Fitting a Helical Minibinder to a Bacterial Glucokinase

Exposed backbone is an awkward thing to bind. Its polar groups are already satisfied by water, so a binder has to offer them well-aimed hydrogen bonds while also covering the greasy side chains nearby. The site considered here, on a glucokinase from Gammaproteobacteria, posed that problem by placing open loops beside helices that carry both leucines and glutamates. All structures and binding effects described here were computed, not measured.

Target sequence: MQSSKYIVADIGGTNARFASVNSATCHLANVQVFPCAEFPFLLQAIEAYIDSQDTSVLEAVCLAVAGPVDTDPIDLPNNHWSFRREELERSLGIPVKVINDFSAQVLSIANLESTELRRLGSARPKGQGVTAVIGPGTGLGVSALMPSGDILPSEAGHVGFAPADSHQSDLLEVLRKRYRRISAERILSGPGLANLYWANCHLQGQCRELPAAEVTAGAQANDPICRKTIDDFLAILAAFAGDVALMTGASRGVYISGGIVPRMLEFLDEDCFLEHFRAKGRFHDFNAAIPLAIVLAEQPGLQGCARALTLEVGSPGS

Starting binder, 63 residues: SEEERELDRRERELARQYVEARFAYWDARREGDDERAARLDRELDAIQAEWFEVHDRRRALRR

In silico complex, binder last:
Amino acid sequence: MQSSKYIVADIGGTNARFASVNSATCHLANVQVFPCAEFPFLLQAIEAYIDSQDTSVLEAVCLAVAGPVDTDPIDLPNNHWSFRREELERSLGIPVKVINDFSAQVLSIANLESTELRRLGSARPKGQGVTAVIGPGTGLGVSALMPSGDILPSEAGHVGFAPADSHQSDLLEVLRKRYRRISAERILSGPGLANLYWANCHLQGQCRELPAAEVTAGAQANDPICRKTIDDFLAILAAFAGDVALMTGASRGVYISGGIVPRMLEFLDEDCFLEHFRAKGRFHDFNAAIPLAIVLAEQPGLQGCARALTLEVGSPGS
Amino acid sequence: SEEERELDRRERELARQYVEARFAYWDARREGDDERAARLDRELDAIQAEWFEVHDRRRALRR
């Protein structure tokens, strides 16, 4: 019996991660990483992955990419690839779905095992409702799954930074020395962590810069400005997640994904983080009822692509 | 076959031209040179369209 499968990919700036998916079980297999620079065209990378696999029947491809997916062509902002979905479909002879990378992360949430999440506090998802995802990484992604199954198109990582206290107001004023406008992403990202470190050094009369990884390592080595910077990052992230909860009514939860927060979990005080999330004045209890979790899964983008194709097949008529 | 080899050579040349033009396009965008960026964008579209035709035709010969 010949099994049917999907191919899924998470397209980054430097690397593209491919996997196969058994269409009946939705399990990922055969994860491979290709340097994007080795392939002038995305189609060549897809074909190279297909050629490396058994001769299973391919049913569909799903690609998760950064940036907008509703343009023609789709230009990848972080590498040389530009493509039209219809051209890929014609050349491959099978359907090609393209989704935003945070849409993929949102779709993955329903399929994550309990070991793939760290839930904060006691609130748990209930009923039908909104699921929101916030992803600090090279930038700041925000997306949500509506009860209808629709994915919210959002650039909410670019909303203005809202300081919660006088220290954060001082940080804002220092950051404005470098940037005309301070968005949430200017703070809640890898480069944002470096910006915060610089700003904290500036408040101490120092002119120092460190990349994000060295800020984290410095906090682990008990450097007080590095540690203060991690504490500021977590406080601001929690408050931002609380704003997302207010905006979306995310009764199924707000999920923090990406690689940054898992690397600083040792510094996360759960009670403090929850209070920053909930500190919304008379709406404190509203946010207290909203589940909050950190995503620990290794391949949420690929899992989300698999889910997207499974929903397409099981969508109306199944 | 001779046709397959000619298509393969053309395919590789188009790929080289595409990558070169794509980096030039990013340079023009970074520099704010809108006229050059628009010209390169049209060139990229043309290269990509021909590459797909050549690629699909070469693949069809392998059937």
């Amino acid at each position: 019996m010949q099994s049917s499968k999907y191919i899924v990919a998470d397209i980054g700036g430097t690397n593209a991660r491919f996997a196969s998916v058994n269409s009946a079980t939705c399990h990922l297999a055969n994860v491979q990483v290709f340097p994007c620079a080795e392939f002038p065209f995305l189609l060549q990378a897809i074909e190279a992955y297909i050629d490396s696999q058994d001769t299973s029947v391919l049913e569909a491809v799903c690609l998760a990419v950064a940036g907008p997916v509703d343009t023609d062509p789709i230009d990848l902002p972080n590498n040389h690839w530009s493509f039209r979905r219809e051209e890929l479909e014609r050349s491959l002879g099978i359907p090609v779905k393209v989704i935003n990378d945070f849409s993929a992360q949102v779709l993955s949430i329903a399929n994550l095992e309990s070991t793939e999440l760290r839930r904060l506090g006691s609130a748990r998802p209930k009923g039908q409702g909104v699921t929101a995802v916030i992803g600090p990484g090279t930038g700041l992604g925000v997306s949500a799954l509506m009860p209808s199954g629709d994915i919210l198109p959002s650039e909410a990582g670019h909303v203005g930074f809202a300081p919660a206290d006088s220290h954060q107001s001082d940080l804002l004023e220092v950051l404005r020395k470098r940037y005309r406008r301070i968005s949430a992403e200017r703070i809640l990202s890898g480069p944002g962590l470096a910006n915060l470190y610089w700003a904290n050094c500036h408040l101490q009369g120092q002119c120092r810069e460190l990349p994000a990884a060295e800020v984290t390592a410095g906090a682990q080595a008990n450097d007080p400005i590095c540690r203060k910077t991690i504490d500021d990052f977590l406080a601001i992230l929690a408050a931002f997640a609380g704003d997302v909860a207010l905006m979306t009514g995310a009764s199924r939860g707000v999920y923090i994904s990406g690689g940054i927060v898992p690397r600083m979990l040792e510094f996360l005080d759960e009670d403090c983080f929850l209070e920053h999330f909930r500190a919304k004045g008379r709406f404190h209890d509203f946010n207290a009822a909203i589940p909050l979790a950190i995503v620990l899964a290794e391949q949420p983008g690929l899992q989300g692509c698999a889910r997207a194709l499974t929903l397409e097949v099981g969508s109306p008529g199944s | 076959s001779e046709e397959e080899r000619e298509l393969d050579r053309r395919e590789r040349e188009l790929a080289r031209q595409y990558v070169e033009a794509r980096f030039a396009y990013w340079d023009a965008r970074r520099e704010g040179d809108d006229e050059r960026a628009a010209r390169l964008d049209r060139e990229l579209d043309a290269i990509q369209a021909e590459w797909f035709e050549v690629h699909d035709r070469r693949r069809a010969l392998r059937r």

The binder approached with two helices. From the first, A15 and V19 rested on target P40, Y18 lay against F41 and hydrogen-bonded to the S82 backbone, R22 engaged H80 and its backbone, and W26 covered N79 and H80. From the second, Q48 met target F41 and the S82 backbone, W51 spanned F41, L43 and Q44, and F52 sat against L43, E87 and L88. Binder D45 paired with target R84, H55 and R59 with E47, and D56 with S91.

Each variant was made from the baseline, meaning the best design up to that point, and compared with it. Changes are always to the binder.

Variant 1. Checked in silico, F52→N + E53→Y looked like a downgrade. In the second helix, F52 had covered target L43, E87 and L88, while E53 had no lasting contact. The variant could not be placed reliably on the target, so its new contacts were unknown. A small polar amide is a poor cover for leucines, which made position 52 the likelier cause.

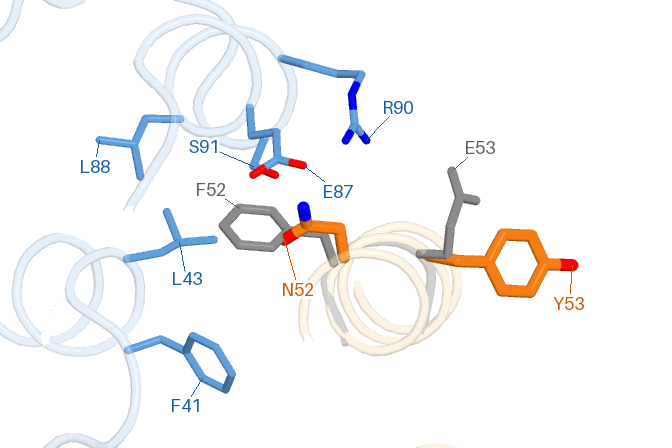
F52→N + E53→Y laid onto the baseline pose near target L43, E87 and L88, with old side chains in gray, new ones in orange and target residues in blue. Only one of the repeated predictions is pictured each time, with dashes for its possible hydrogen bonds; the discussion ignores those that don't recur across predictions.

Variant 2. E11→N + D45→Q + F52→Y was predicted to be a wash, and the baseline stood. Y52 kept the ring against target L43 and E87 and touched S91 in place of L88. Q45 replaced a salt bridge to target R84 with a hydrogen bond, and N11 gave up a faint contact with Q44. The last two changes preserved much of the original chemistry where the first had little to lose, which may explain the tolerance.

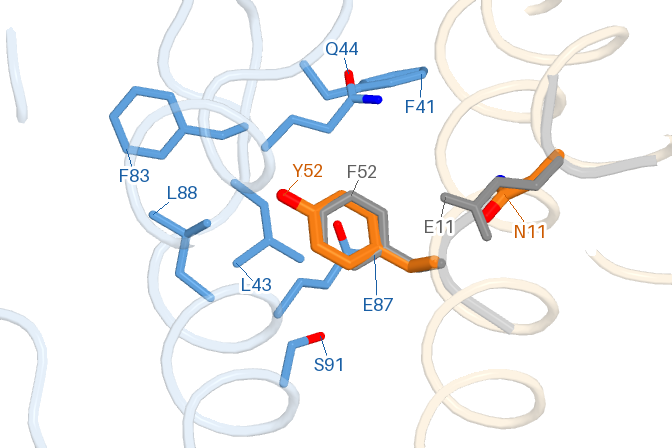
F52→Y and E11→N, shown with target L43, Q44, E87, L88 and S91.

Variant 3. Against the baseline, R22→E + Q48→L + D56→S was computed to be worse. R22 and Q48 had hydrogen-bonded to the target backbone at H80 and S82, and D56 to S91. No dependable complex emerged. Glutamate cannot donate a hydrogen bond as arginine does, and a leucine side chain makes none, so the binder plausibly lost its hold on the loop at both places.

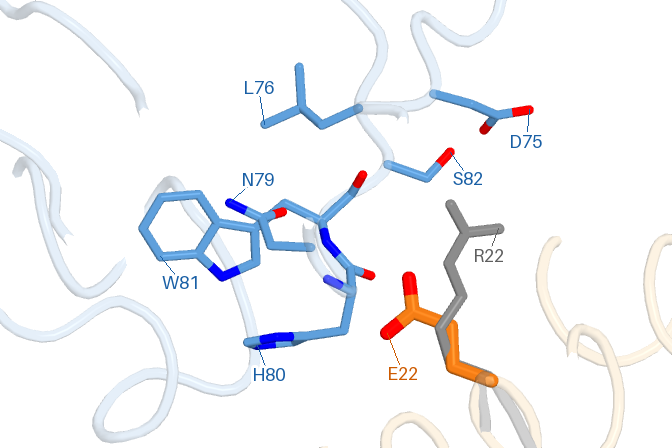
R22→E superimposed on the baseline pose, beside target D75, H80, W81 and S82.

Variant 4. Once W26→Y + F52→L + R59→L was made, the predicted interaction was undermined. The changes shrank the ring over target N79 and H80, removed the ring beside L43 and took away the positive charge paired with E47. With the binding geometry left uncertain, the loss could not be assigned to any one of them.

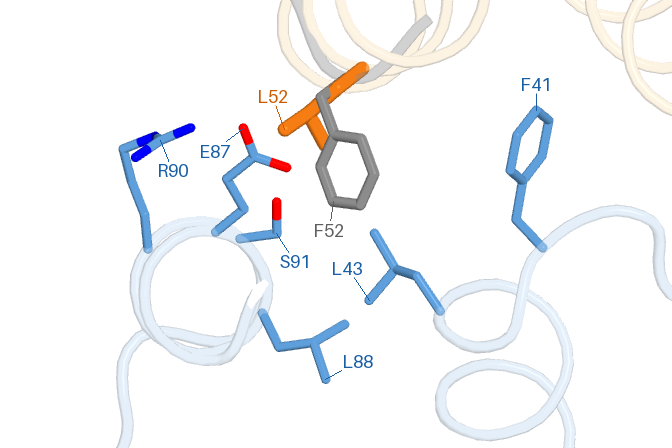
F52→L among target L43, E87, L88 and S91.

Variant 5. With E11→F + V19→S + F52→I, the complex was expected to form less readily. E11 had only grazed target Q44, but V19 had provided nonpolar contact with P40, for which serine is small and polar. Isoleucine kept position 52 hydrophobic but lacked the flat face of a ring. These were possible explanations only, since the model did not settle on an arrangement.

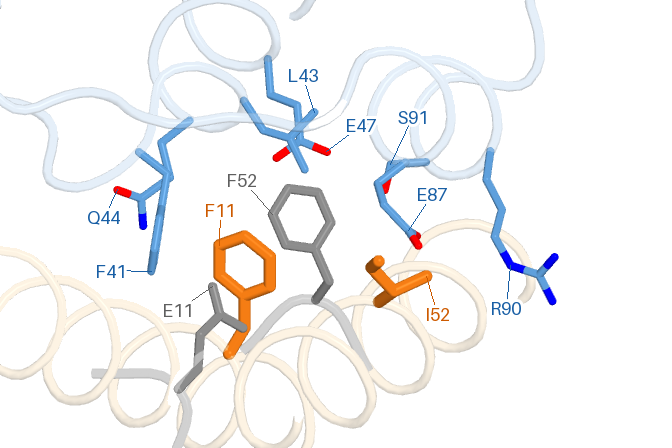
F52→I and E11→F, with target L43, Q44, E87 and S91.

Variant 6. When A15→R + F52→P + E53→L was modeled, the complex was destabilized and its geometry became unclear. A15 had fitted a methyl group against target P40, where a long charged chain might crowd. Proline both removed the ring at 52 and put a residue with no backbone NH inside a helix, so the binder's own shape may have suffered too.

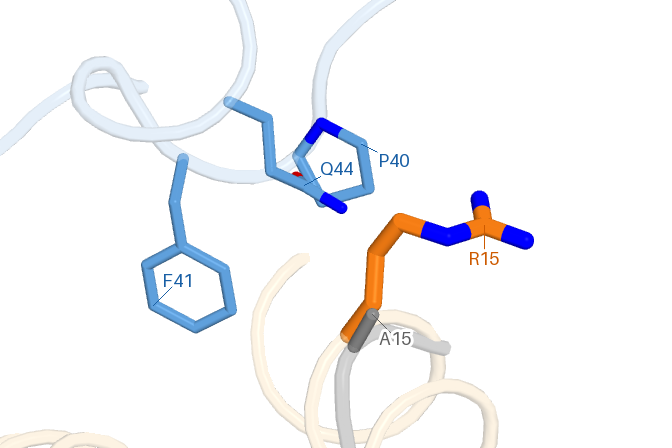
A15→R laid onto the baseline pose next to target P40, F41 and Q44.

Variant 7. A computational check of F52→W + E53→D + D56→R pointed to a poorer binder, with no trustworthy placement. Tryptophan was aromatic but perhaps too broad for the space by target L43 and L88. Arginine replaced the short acid that had hydrogen-bonded to S91, and aspartate at the non-contacting position 53 is less favorable to a helix than glutamate. Any of these could have contributed.

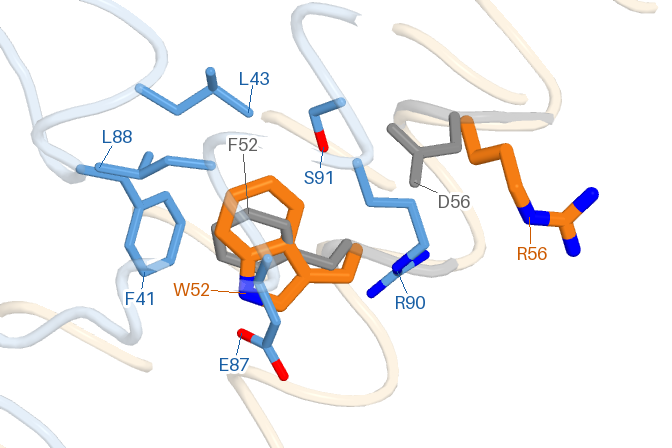
F52→W and D56→R, with target L43, E87, R90 and S91.

Variant 8. R22→L + F52→L + R59→Q was a likely setback, according to the prediction. Leucine could not repeat the hydrogen bond from R22 to the target H80 backbone, neutral glutamine could not form the salt bridge to E47, and the ring at 52 was gone again. Both helices thus lost interacting groups, though no new contacts could be read with confidence.

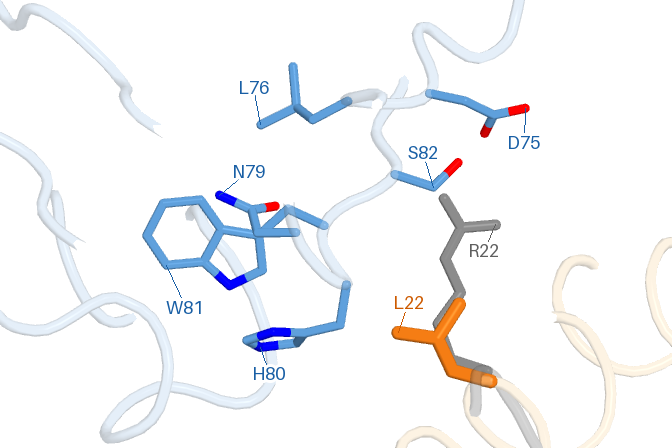
R22→L overlaid on the baseline pose along target D75, L76, H80 and W81.

Variant 9. Compared with the baseline, Y18→E + D45→K came out worse in the calculation and found no clear seat on the target. Y18 had laid its ring on target F41 and bonded to the S82 backbone, while D45 had paired with R84. The variant presumably offered a charge to a hydrophobic ring and turned an attraction to R84 into a repulsion.

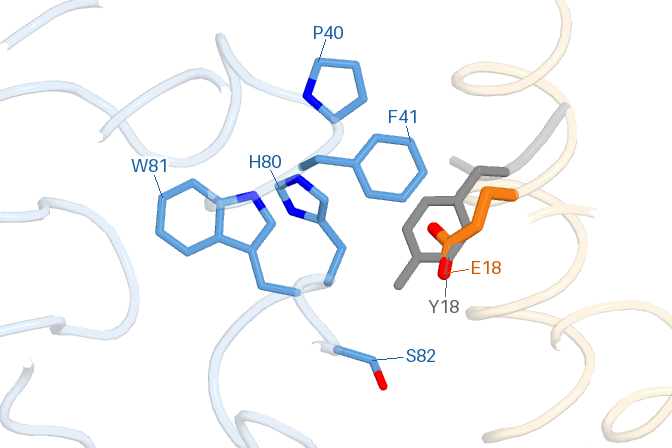
Y18→E near target P40, F41 and S82.

Variant 10. Making Y18→D + Q48→I + H55→Y weakened the modeled interaction. Y18 and Q48 had each combined contact with target F41 and a hydrogen bond to the S82 backbone. Aspartate lacked the nonpolar surface and isoleucine the polar tip, while tyrosine put a larger ring where H55 had bonded to E47. The structure was too uncertain to say which mattered most.

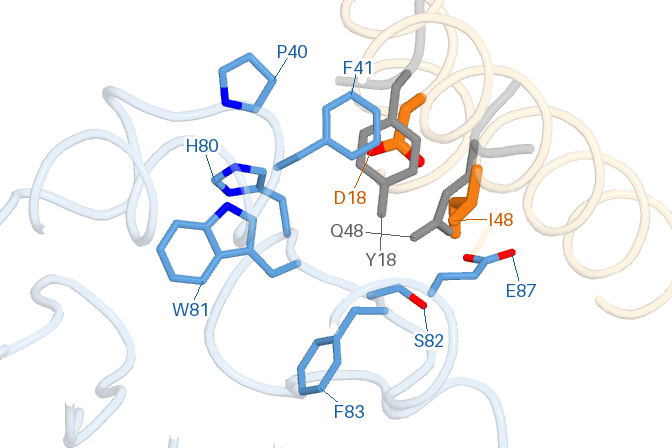
Y18→D and Q48→I around target F41, S82 and E87.

Variant 11. After A15→G + Y18→F + R59→K, the complex was expected to form about as readily, so the baseline was retained. F18 stayed on target F41 without the hydrogen bond to S82, suggesting that the ring mattered more than the hydroxyl. G15 only brushed P40 and F41. K59 preserved the salt bridge to E47 and added a hydrogen bond to the S91 backbone.

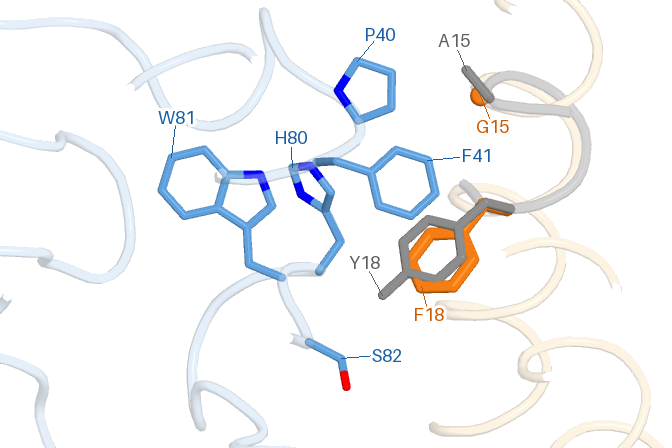
Y18→F and A15→G, with target P40, F41 and S82.

Variant 12. When Y18→F + F52→Y + L61→A was modeled, the complex was stabilized, and all three changes entered the baseline. F18 again lay on target F41, Y52 met L43, E87 and S91, and position 61 made no steady contact before or after. The unchanged binder R22 gained a hydrogen bond to the target W81 backbone, hinting at a closer fit to the loop. Both ring changes had appeared separately in variants that made little difference, so no single change could claim the gain.

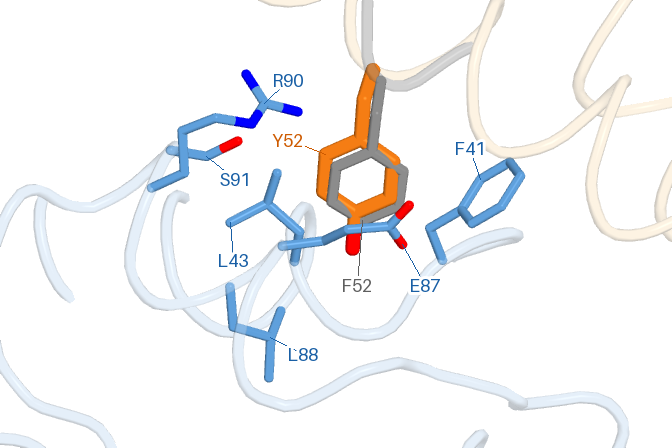
F52→Y beside target L43, E87, L88 and S91.

Variant 13. Checked in silico, V19→S + R22→I looked like a severe downgrade. In the new baseline, R22 had formed a salt bridge with target D75 and hydrogen bonds to the H80 and W81 backbone, and V19 had rested on P40. Isoleucine could supply none of those polar interactions, and serine offered little to the proline ring. Their combined loss probably explained why the variant had no well-defined position on the target.

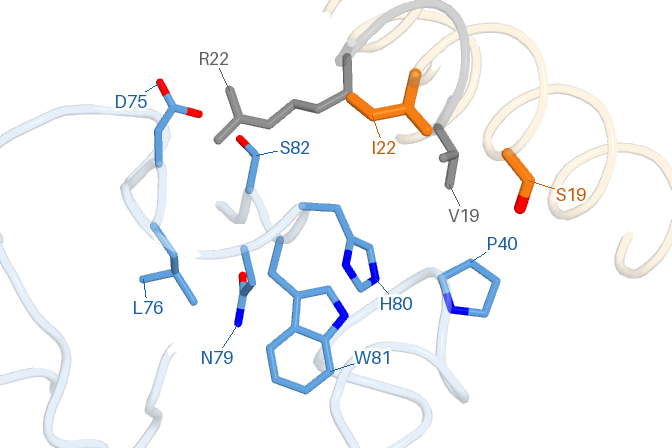
R22→I and V19→S, with target P40, D75, H80 and W81.

Variant 14. A15→G + W26→M was predicted to be a large improvement, and the pair was carried into the baseline. W26 had by then only skimmed target L76 and N79, whereas M26 settled against N79. G15 loosened the contact with P40 and F41. Elsewhere, binder V19 reached target H80 and R22 gained a hydrogen bond to the L76 backbone, although Q48 lost one to E87. A flexible methionine and a smaller residue at 15 may have let the first helix sit more snugly. A15→G had brought no evident gain in variant 11, but its companions there were different, so methionine could not be credited alone.

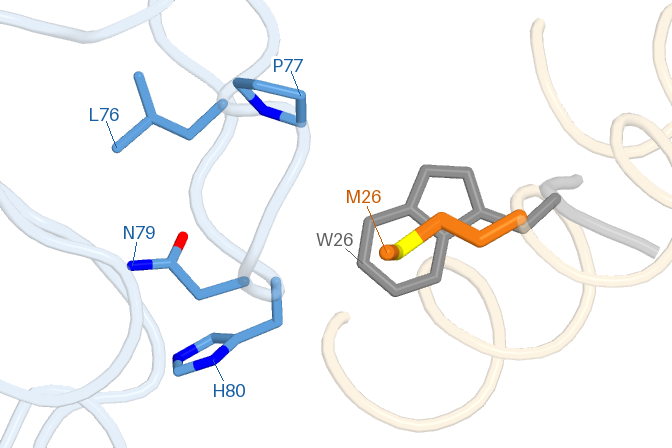
W26→M facing target L76, P77, N79 and H80.

Variant 15. Relative to that baseline, F18→Y + R22→E was computed to be far worse, and no credible complex was obtained. Tyrosine had already been accommodated against target F41 in the starting design, which cast suspicion on position 22. There, R22 had lain along target D75, H80 and S82 and bonded to the backbone of L76, H80 and W81. Glutamate would bring a negative charge to backbone oxygens and an aspartate.

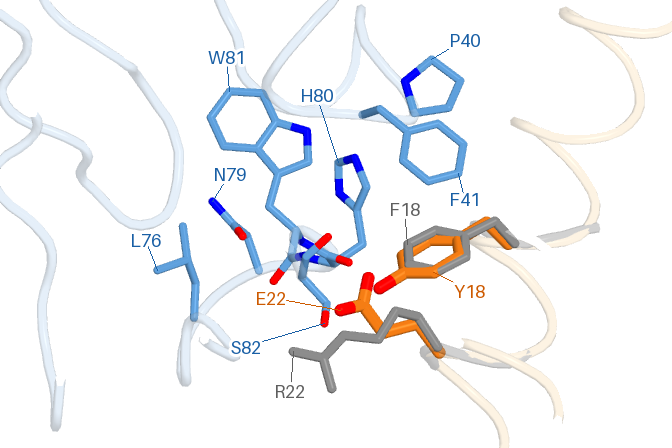
F18→Y and R22→E laid onto the baseline pose, with target F41, L76, H80, W81 and S82.

Variant 16. Once W51→G + R59→H was introduced, the predicted interaction was badly undermined and the binder's placement became doubtful. Glycine removed the whole indole that had spanned target F41, L43 and Q44, and may also have loosened the helix. Histidine, shorter and mostly uncharged, was unlikely to reproduce the R59 salt bridge to E47 or its hydrogen bond to the S91 backbone.

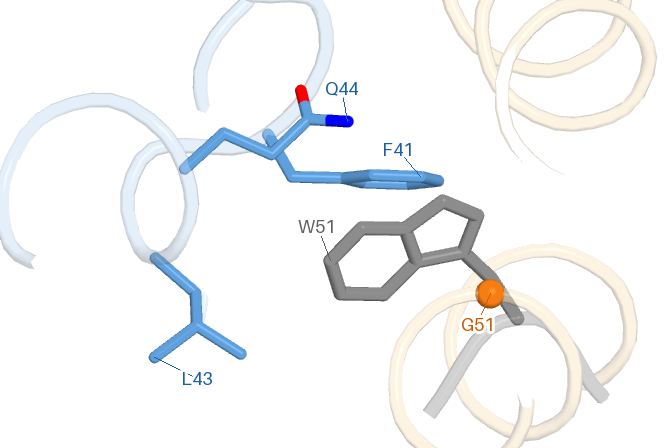
W51→G opposite target F41, L43 and Q44.

The best design overall was variant 14, which differed from the start by A15→G + Y18→F + W26→M + F52→Y + L61→A. It was predicted to bind far better than the starting design, and its interface was modeled with confidence.

Final binder: SEEERELDRRERELGRQFVEARFAYMDARREGDDERAARLDRELDAIQAEWYEVHDRRRAARR

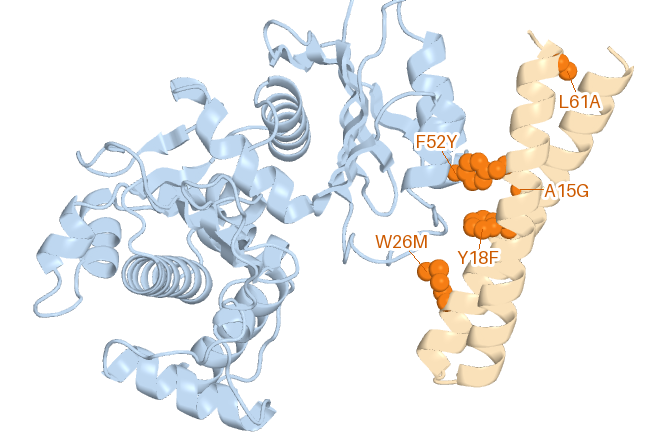
The whole final complex, with the target in pale blue, the binder in pale orange and the side chains that differ from the start as orange spheres.

For this target, the predictions favored aromatic cover for the hydrophobic patch: phenylalanine or tyrosine at binder position 18 against target F41, tryptophan at 51 across F41, L43 and Q44, and tyrosine or phenylalanine at 52 against L43 and E87. At the loop, they favored arginine at 22 and glutamine at 48, both able to hydrogen-bond to exposed backbone. The best model surrounded the arginine with binder V19 against target P40 and H80, F23 against H80 and M26 against N79, and kept position 15 small. At the edges, aspartate or glutamine at 45 suited target R84, while histidine at 55 and arginine or lysine at 59 suited E47.

The predictions disfavored variants that replaced R22, put an acid at 18 or serine at 19, made 48 aliphatic, stripped the ring from 51, used anything tried at 52 other than phenylalanine or tyrosine, or abandoned charge complementarity at 45 by reversal or at 59 by neutralization. Because every variant combined several changes, these preferences remain inferences about individual positions.